Biochemist: The target is a Velvet domain-containing protein from Xylariales: MVTVEVQPPNHAQAGALLYPPLVVSSESNADIDFVQVVLLDPYGRVLEDQLSGTLTTSMKSVDDGQASGSSGSLEYATFPDLAIAYTGAYTLRVNAVRMDYNSPNGAAAVIVSSTTTREINSYVDPVDSQVPCKEVKGYPTSFAFGAAAGY

The starting design is a 63-residue minibinder: MKIYLSLEELEELIENAPDPYFKRDLIDIYNEIARQGFKAKPEFVFEREDEGGKMYIIVRIPQ

A model of the two together, with the target as the first chain:
């Protein structure tokens, strides 16, 4: 139901904005009240206070320029300013949520769809210096040095 | 479940969320924050309960 249209980067600098921005989509008939992004460690645990930026937004319609005779239009949510505070390996979990106010005790948040992004490896060094070491060079690159010094 | 919102995200959900009861709840939250003062706390917490447990709507205000 919810689909990642633009994946976050495989490689990031800790504290810097993630580029490209995460974009997700869903069918417009899903009646999603909001989309939430959470940061996961490699064990699937939610890491609070380590992801910054816009973490919750609504789905929005866009004019995609296609003439369609069906009800299969898409809505999108964009997360333009995400940043991960620390070094490490992470994923983002995207939860599409519908609110249900028919509960006798009040409101319930129902996760109607959930997906996980590709892995993001966060380093101290800037992304453009994160070049894999190649055997043909015969000695370490700045990426290999940064990985050895990274946290 | 905890739902973290900036004030801007709260306003955006009020405008765009499809469920009218959720919109109303968010408007009530916004009005309560306004009543207390937007700078009264760095964070306003609104508890909601259902049969399965508690949900928290947490509005973070930059100081």

Where do they meet?

Structural biologist: The site includes the target's strand residues D33, F34, Q36 and M99, its loop residues T54 to S58, K60 and Y101, and its stretch from A107 to I111. The binder's first strand lies against target F34, Q36 and T56, its first helix follows the target's T54 to K60 segment, and its second helix meets target Y101. Structures and binding changes alike are computed rather than measured, reflecting how a prediction model judges each variant's interface.

Biochemist: Call the best design so far the incumbent. How does the binder variant I3L+D19N compare with the start?

Structural biologist: I3, in the first strand, rests on target F34, and D19, in a loop, makes a backbone hydrogen bond to target D33. The pair is predicted to be beneficial and becomes the incumbent. Both contacts persist, L3 also reaches target T56, and N19 bonds to the backbone of target M99, although binder Y4 loses its backbone bond to target T56. Removing a negative charge beside target D33 may help, but neither edit is tested alone.

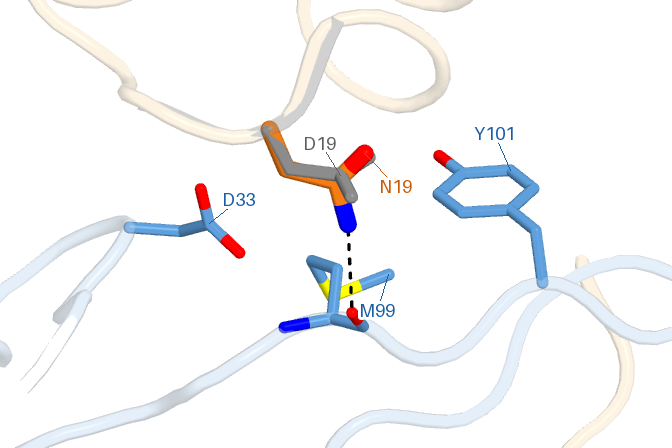
Close-up of D19N with target D33, M99 and Y101, showing the old side chain in gray, the new one in orange and target residues in blue. Each close-up shows one of several predicted models, with close polar atoms joined by dashes; a bond that most other predictions lack is treated as absent in the text.

Biochemist: What about Y4H+F22L?

Structural biologist: Y4, in the first strand, only grazes target E48 and T56, while F22, in the second helix, nestles among target D33, F34, M99 and Y101. This variant is predicted to be strongly deleterious and is dropped. The model cannot place it reliably. Leucine may fill that largely hydrophobic patch less well than phenylalanine, though Y4H could contribute.

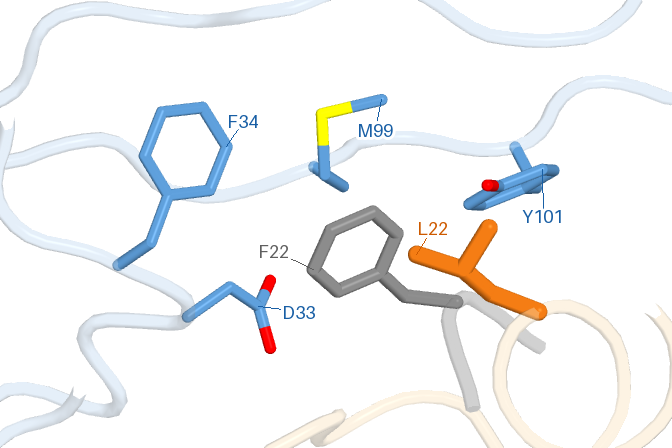
F22L overlaid on the incumbent's pose, with target D33, F34, M99 and Y101.

Biochemist: What does E9D do?

Structural biologist: E9, in the first helix, leans on target T54. Shortening it is predicted to be beneficial, so D9 is carried forward. It only brushes target T54 and T56, while binder M1 gains contact with target I111 and binder L13 loses contact with target F34. The binder may settle differently, but the contacts offer no clear explanation.

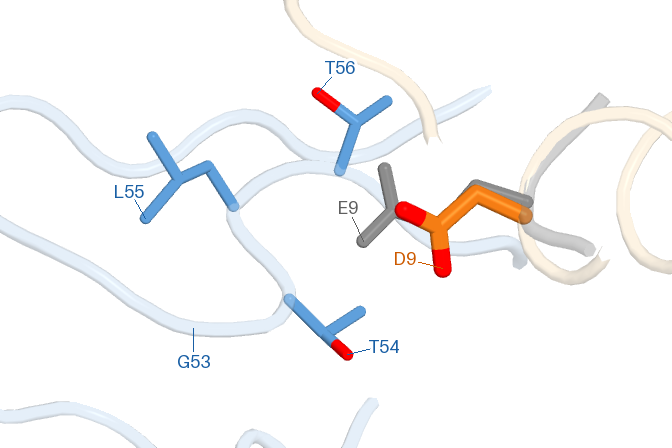
E9D with target G53, T54, L55 and T56.

Biochemist: And E12V+N16Q, in the same helix?

Structural biologist: E12 hydrogen-bonds to target T57 and S58 and forms a salt bridge with target K60, whereas N16 hardly reaches target S58 and K60. The predicted effect is strongly deleterious, and the incumbent stands. Q16 gains a hydrogen bond to target S58, but V12 merely skims target T57, and binder P18 loses contact with target I32. Valine cannot replace the carboxylate's polar bonds, which is the likeliest cost, though the edits are not separated.

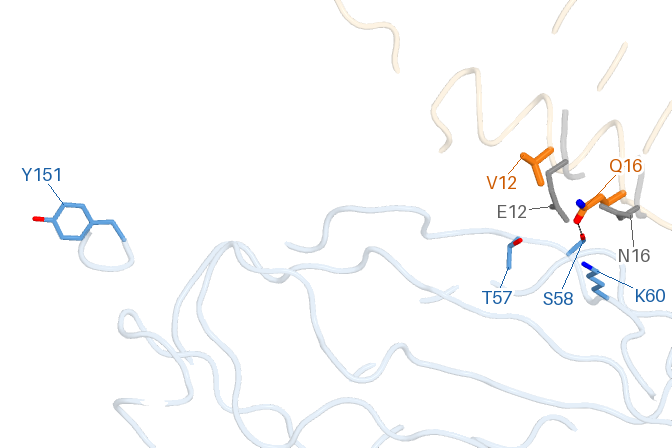
E12V+N16Q with target T57, S58, K60 and Y151.

Biochemist: How does L13F fare?

Structural biologist: L13, also in the first helix, sits against target T57 and S58. Phenylalanine is predicted to be strongly deleterious, so leucine stays. No dependable pose emerges, but the ring may be too bulky to fit against that target loop.

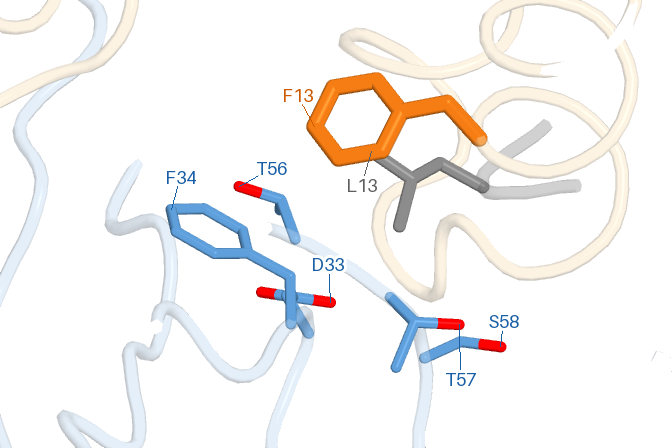
L13F overlaid on the incumbent's pose, with target D33, F34, T56, T57 and S58.

Biochemist: What happens with E8D?

Structural biologist: E8 is a first-helix residue with no lasting target contact. The edit is predicted to be neutral and is not kept. D8 likewise stays clear of the target, although binder Y4 gains a hydrogen bond to target E48. Exchanging one acid for another outside the interface probably changes little.

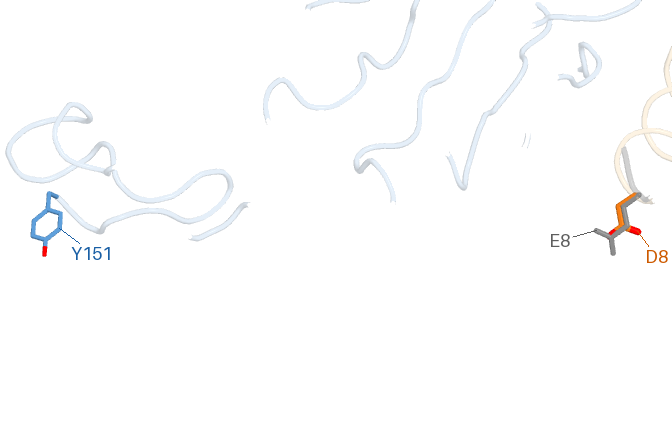
E8D with target Y151.

Biochemist: And D50M?

Structural biologist: D50, in a loop, makes only glancing contact with target A109. Methionine is predicted to be beneficial and joins the incumbent. M50 packs against target A109 and I111, while a salt bridge between binder K2 and target E48 disappears. A flexible nonpolar side chain plausibly suits these hydrophobic residues better than a charge that prefers water.

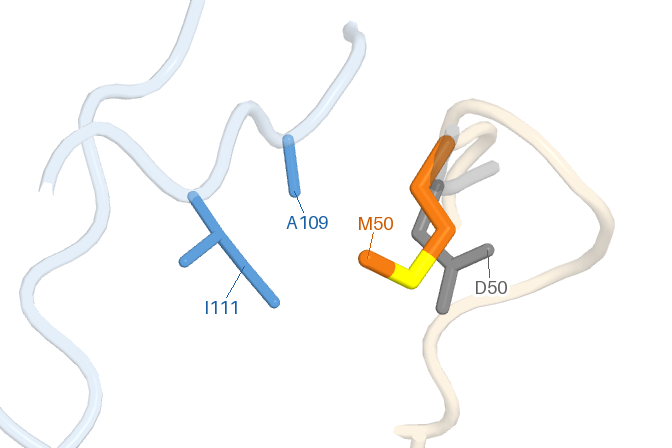
D50M with target A109 and I111.

Biochemist: What about R48V, nearby?

Structural biologist: R48, in the second strand, lies against target M99. Valine is predicted to be strongly deleterious, so arginine remains. The variant's placement is uncertain. Arginine's long chain can provide packing as well as charge, and valine may lack the reach.

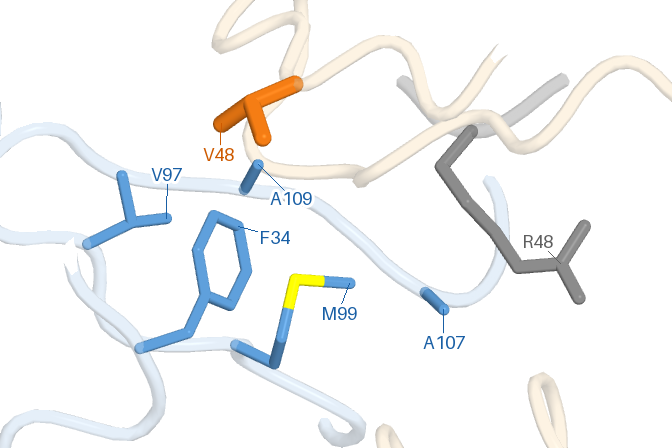
R48V overlaid on the incumbent's pose, with target F34, V97, M99, A107 and A109.

Biochemist: How does Y4R compare?

Structural biologist: In the current incumbent, Y4 hydrogen-bonds to target E48. The swap is predicted to be strongly deleterious and is set aside. R4 forms a salt bridge with target D49 instead, and binder M50 loses its packing on target A109. The new charge pair apparently fails to make up for what is lost, even beside acidic target residues.

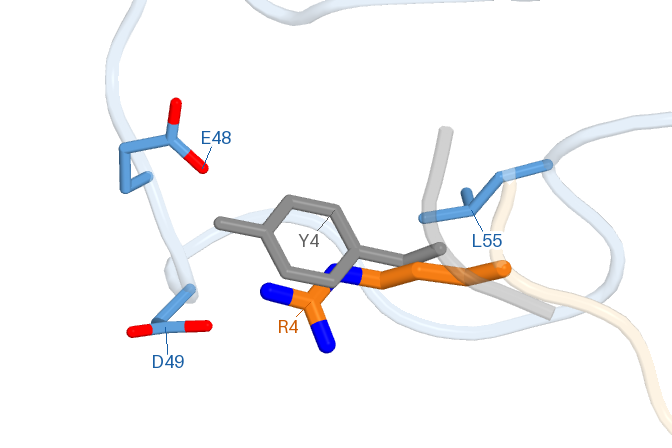
Y4R with target E48, D49 and L55.

Biochemist: What of L3V+L5M, on either side of it?

Structural biologist: L3 now touches target F34 and Q36, and L5 rests on target T56. Together the edits are predicted to be beneficial, and both are adopted. V3 contacts target F34 and T56, while M5 stays on target T56. Valine's preference for strands may help, as may methionine's flexibility, but the similar contacts leave the cause unresolved.

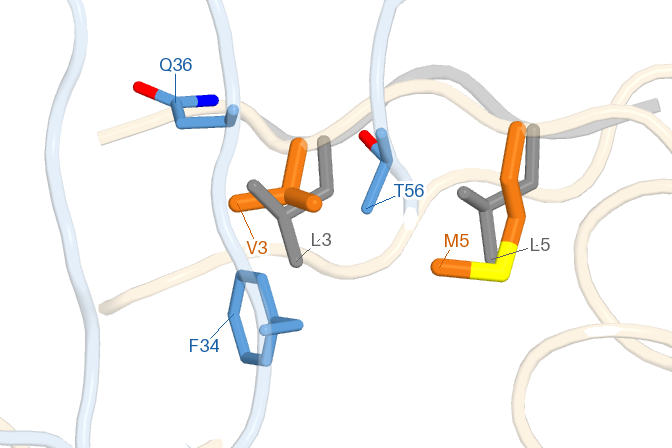
L3V+L5M with target F34, Q36 and T56.

Biochemist: And L13F+E51Q?

Structural biologist: L13 still lies against target T57 and S58, and the loop residue E51 just grazes target A109. The combination is predicted to be strongly deleterious, leaving the incumbent in place. It has no trustworthy pose. L13F alone fares similarly in an earlier background, so it probably suffices to explain this, and the effect of E51Q remains unknown.

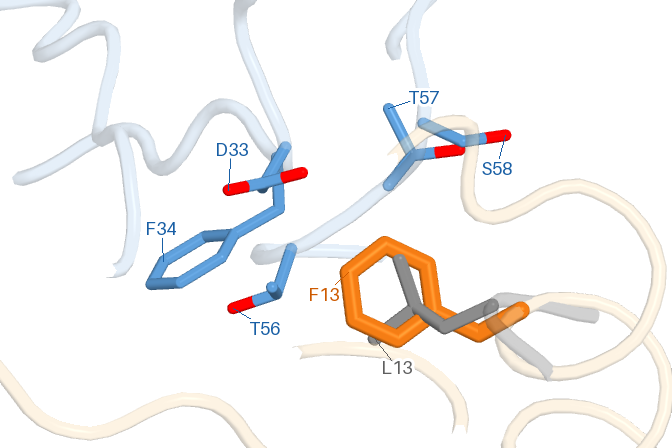
L13F from this pair, overlaid on the incumbent's pose, with target D33, F34, T56, T57 and S58.

Biochemist: What does M1L do?

Structural biologist: M1 opens the first strand and packs against target Q36 and I111. Leucine there is predicted to be strongly deleterious, so methionine is retained. The model settles on no clear arrangement. Both residues are hydrophobic, which suggests that methionine's longer, unbranched shape matters.

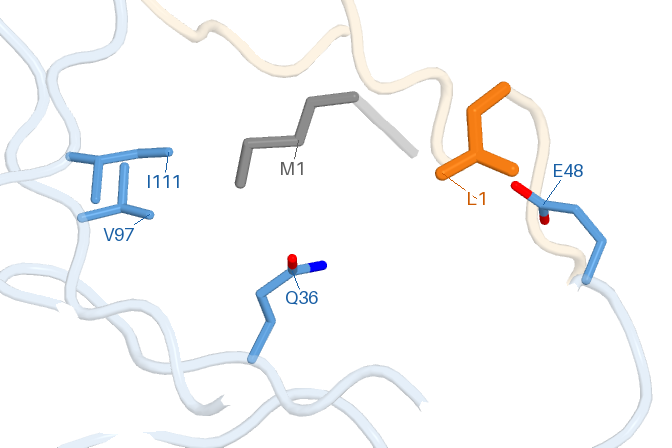
M1L overlaid on the incumbent's pose, with target Q36, E48, V97 and I111.

Biochemist: How about M1V+R48Y?

Structural biologist: M1 touches target Q36 and I111, and R48 touches target M99. This pair is predicted to be strongly deleterious and is discarded. Its contacts cannot be read with confidence. Each position also responds badly to a different single edit, so both may need long, flexible side chains, though their shares here are unknown.

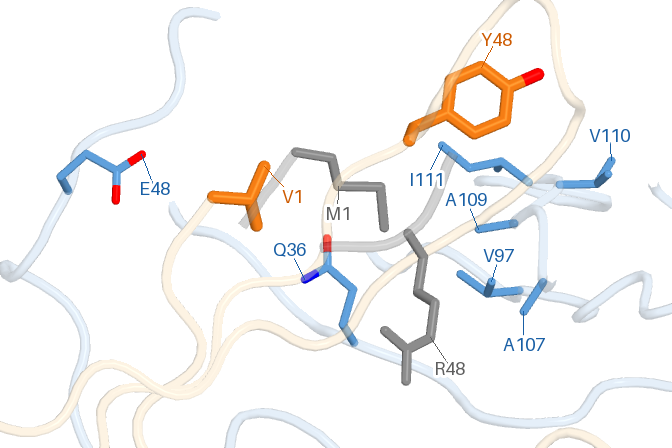
M1V+R48Y overlaid on the incumbent's pose, with target Q36, E48, V97, A107, A109, V110 and I111.

Biochemist: What happens with E49P?

Structural biologist: E49, in the second strand, pairs backbone to backbone with target A107 and A109 and rests on target A108. Proline is predicted to be neutral, and the incumbent keeps E49. P49 retains the bond to target A109 and packs against target A107 and A108. Proline has no amide hydrogen to donate, which probably explains the missing bond to target A107, and the added packing may compensate.

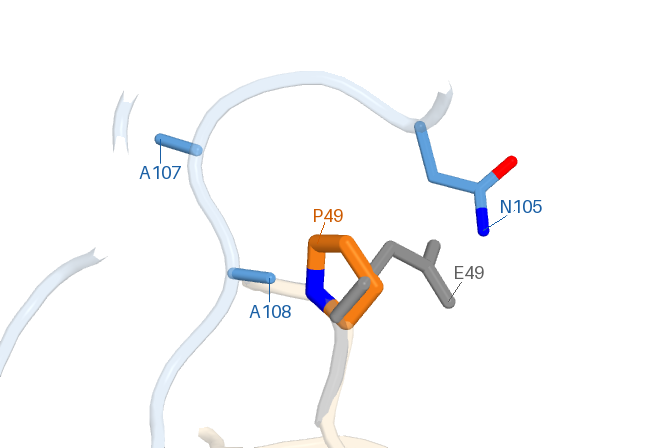
E49P with target N105, A107 and A108.

Biochemist: And E11L?

Structural biologist: E11, in the first helix, has no consistent contact with the target. The predicted effect is neutral, so the edit is not carried forward. L11 finds no steady partner either, presumably because this position lies outside the interface.

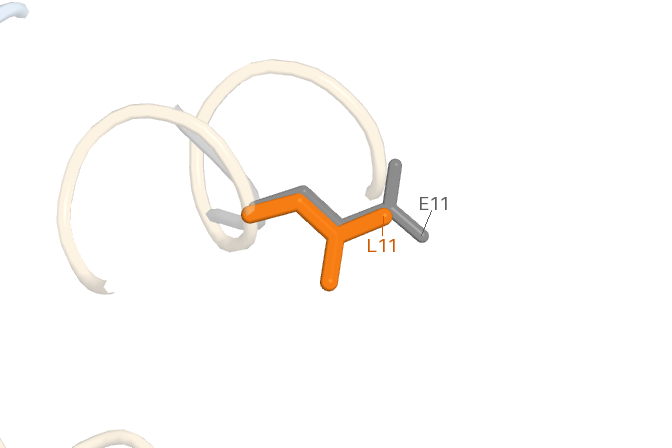
E11L, with no target residue near enough to be drawn.

Biochemist: How does V3D fare?

Structural biologist: V3 sits against target F34 and T56. Aspartate is predicted to be strongly deleterious, so valine stays. D3 hydrogen-bonds to target T56, but the binder shifts: its Y4 loses a backbone bond to target T56, and its N19 loses both bonding and packing with target D33. A charge beside the ring of target F34 is probably costly enough to disturb the wider interface.

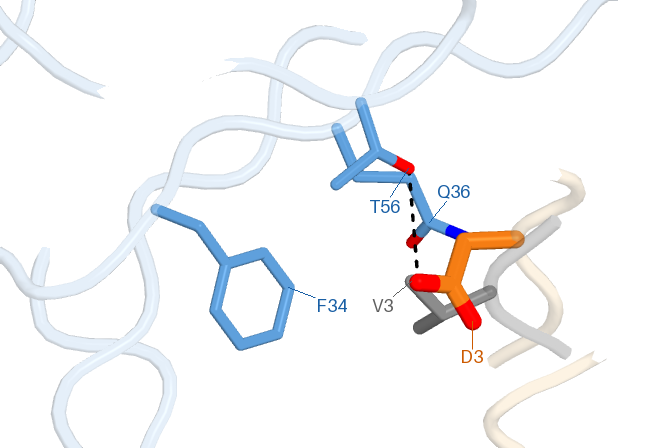
V3D with target F34, Q36 and T56.

Biochemist: What about E49K+M50L?

Structural biologist: E49 makes backbone bonds to target A107 and A109 and touches target A108, while M50 covers target A109 and I111. The two edits are predicted to be strongly deleterious together, and neither is kept. No reliable placement is found. Since proline is tolerated at position 49, its negative charge seems dispensable, but either the new positive charge or leucine's branched shape could be responsible.

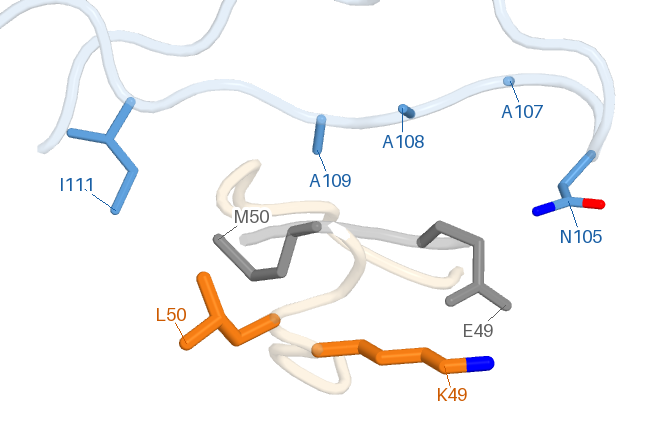
E49K+M50L overlaid on the incumbent's pose, with target N105, A107, A108, A109 and I111.

Biochemist: Which design ranks best overall?

Structural biologist: The incumbent carrying I3V+L5M+E9D+D19N+D50M relative to the start. Its predicted binding is far better than the starting design's, and its interface is modelled with confidence. Its sequence is: MKVYMSLEDLEELIENAPNPYFKRDLIDIYNEIARQGFKAKPEFVFEREMEGGKMYIIVRIPQ

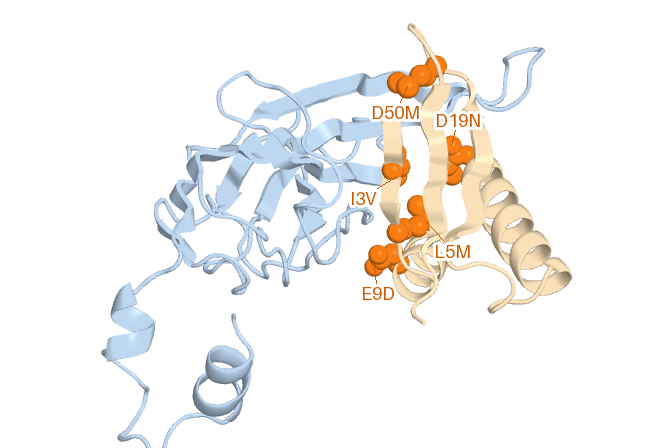
The whole final complex, with the target in pale blue, the binder in pale orange and side chains that differ from the start as orange spheres.

Biochemist: So what does this target want from a binder?

Structural biologist: The predictions favor nonpolar packing with particular shapes. On the binder's first strand, that means methionine at position 1 against target Q36 and I111, a compact hydrophobic residue such as V3 on target F34, Y4 bonding to target E48, and M5 on target T56. Further along, they favor the long R48 against target M99, backbone pairing from position 49, and M50 over target A109 and I111.

In and between the helices, they favor the short D9, an acidic E12 near target K60, L13 against target T57 and S58, an uncharged N19 beside target D33, and an aromatic F22 among target F34, M99 and Y101. The support for binder positions 5, 12, 19 and 22 comes only from paired edits, while positions 8 and 11 tolerate the changes tried.

They disfavor an acid at binder position 3, a bulky ring at 13, arginine at 4, and shorter, branched replacements at 1 or 48. A new hydrogen bond or salt bridge does not ensure better predicted binding when existing contacts are lost along the way.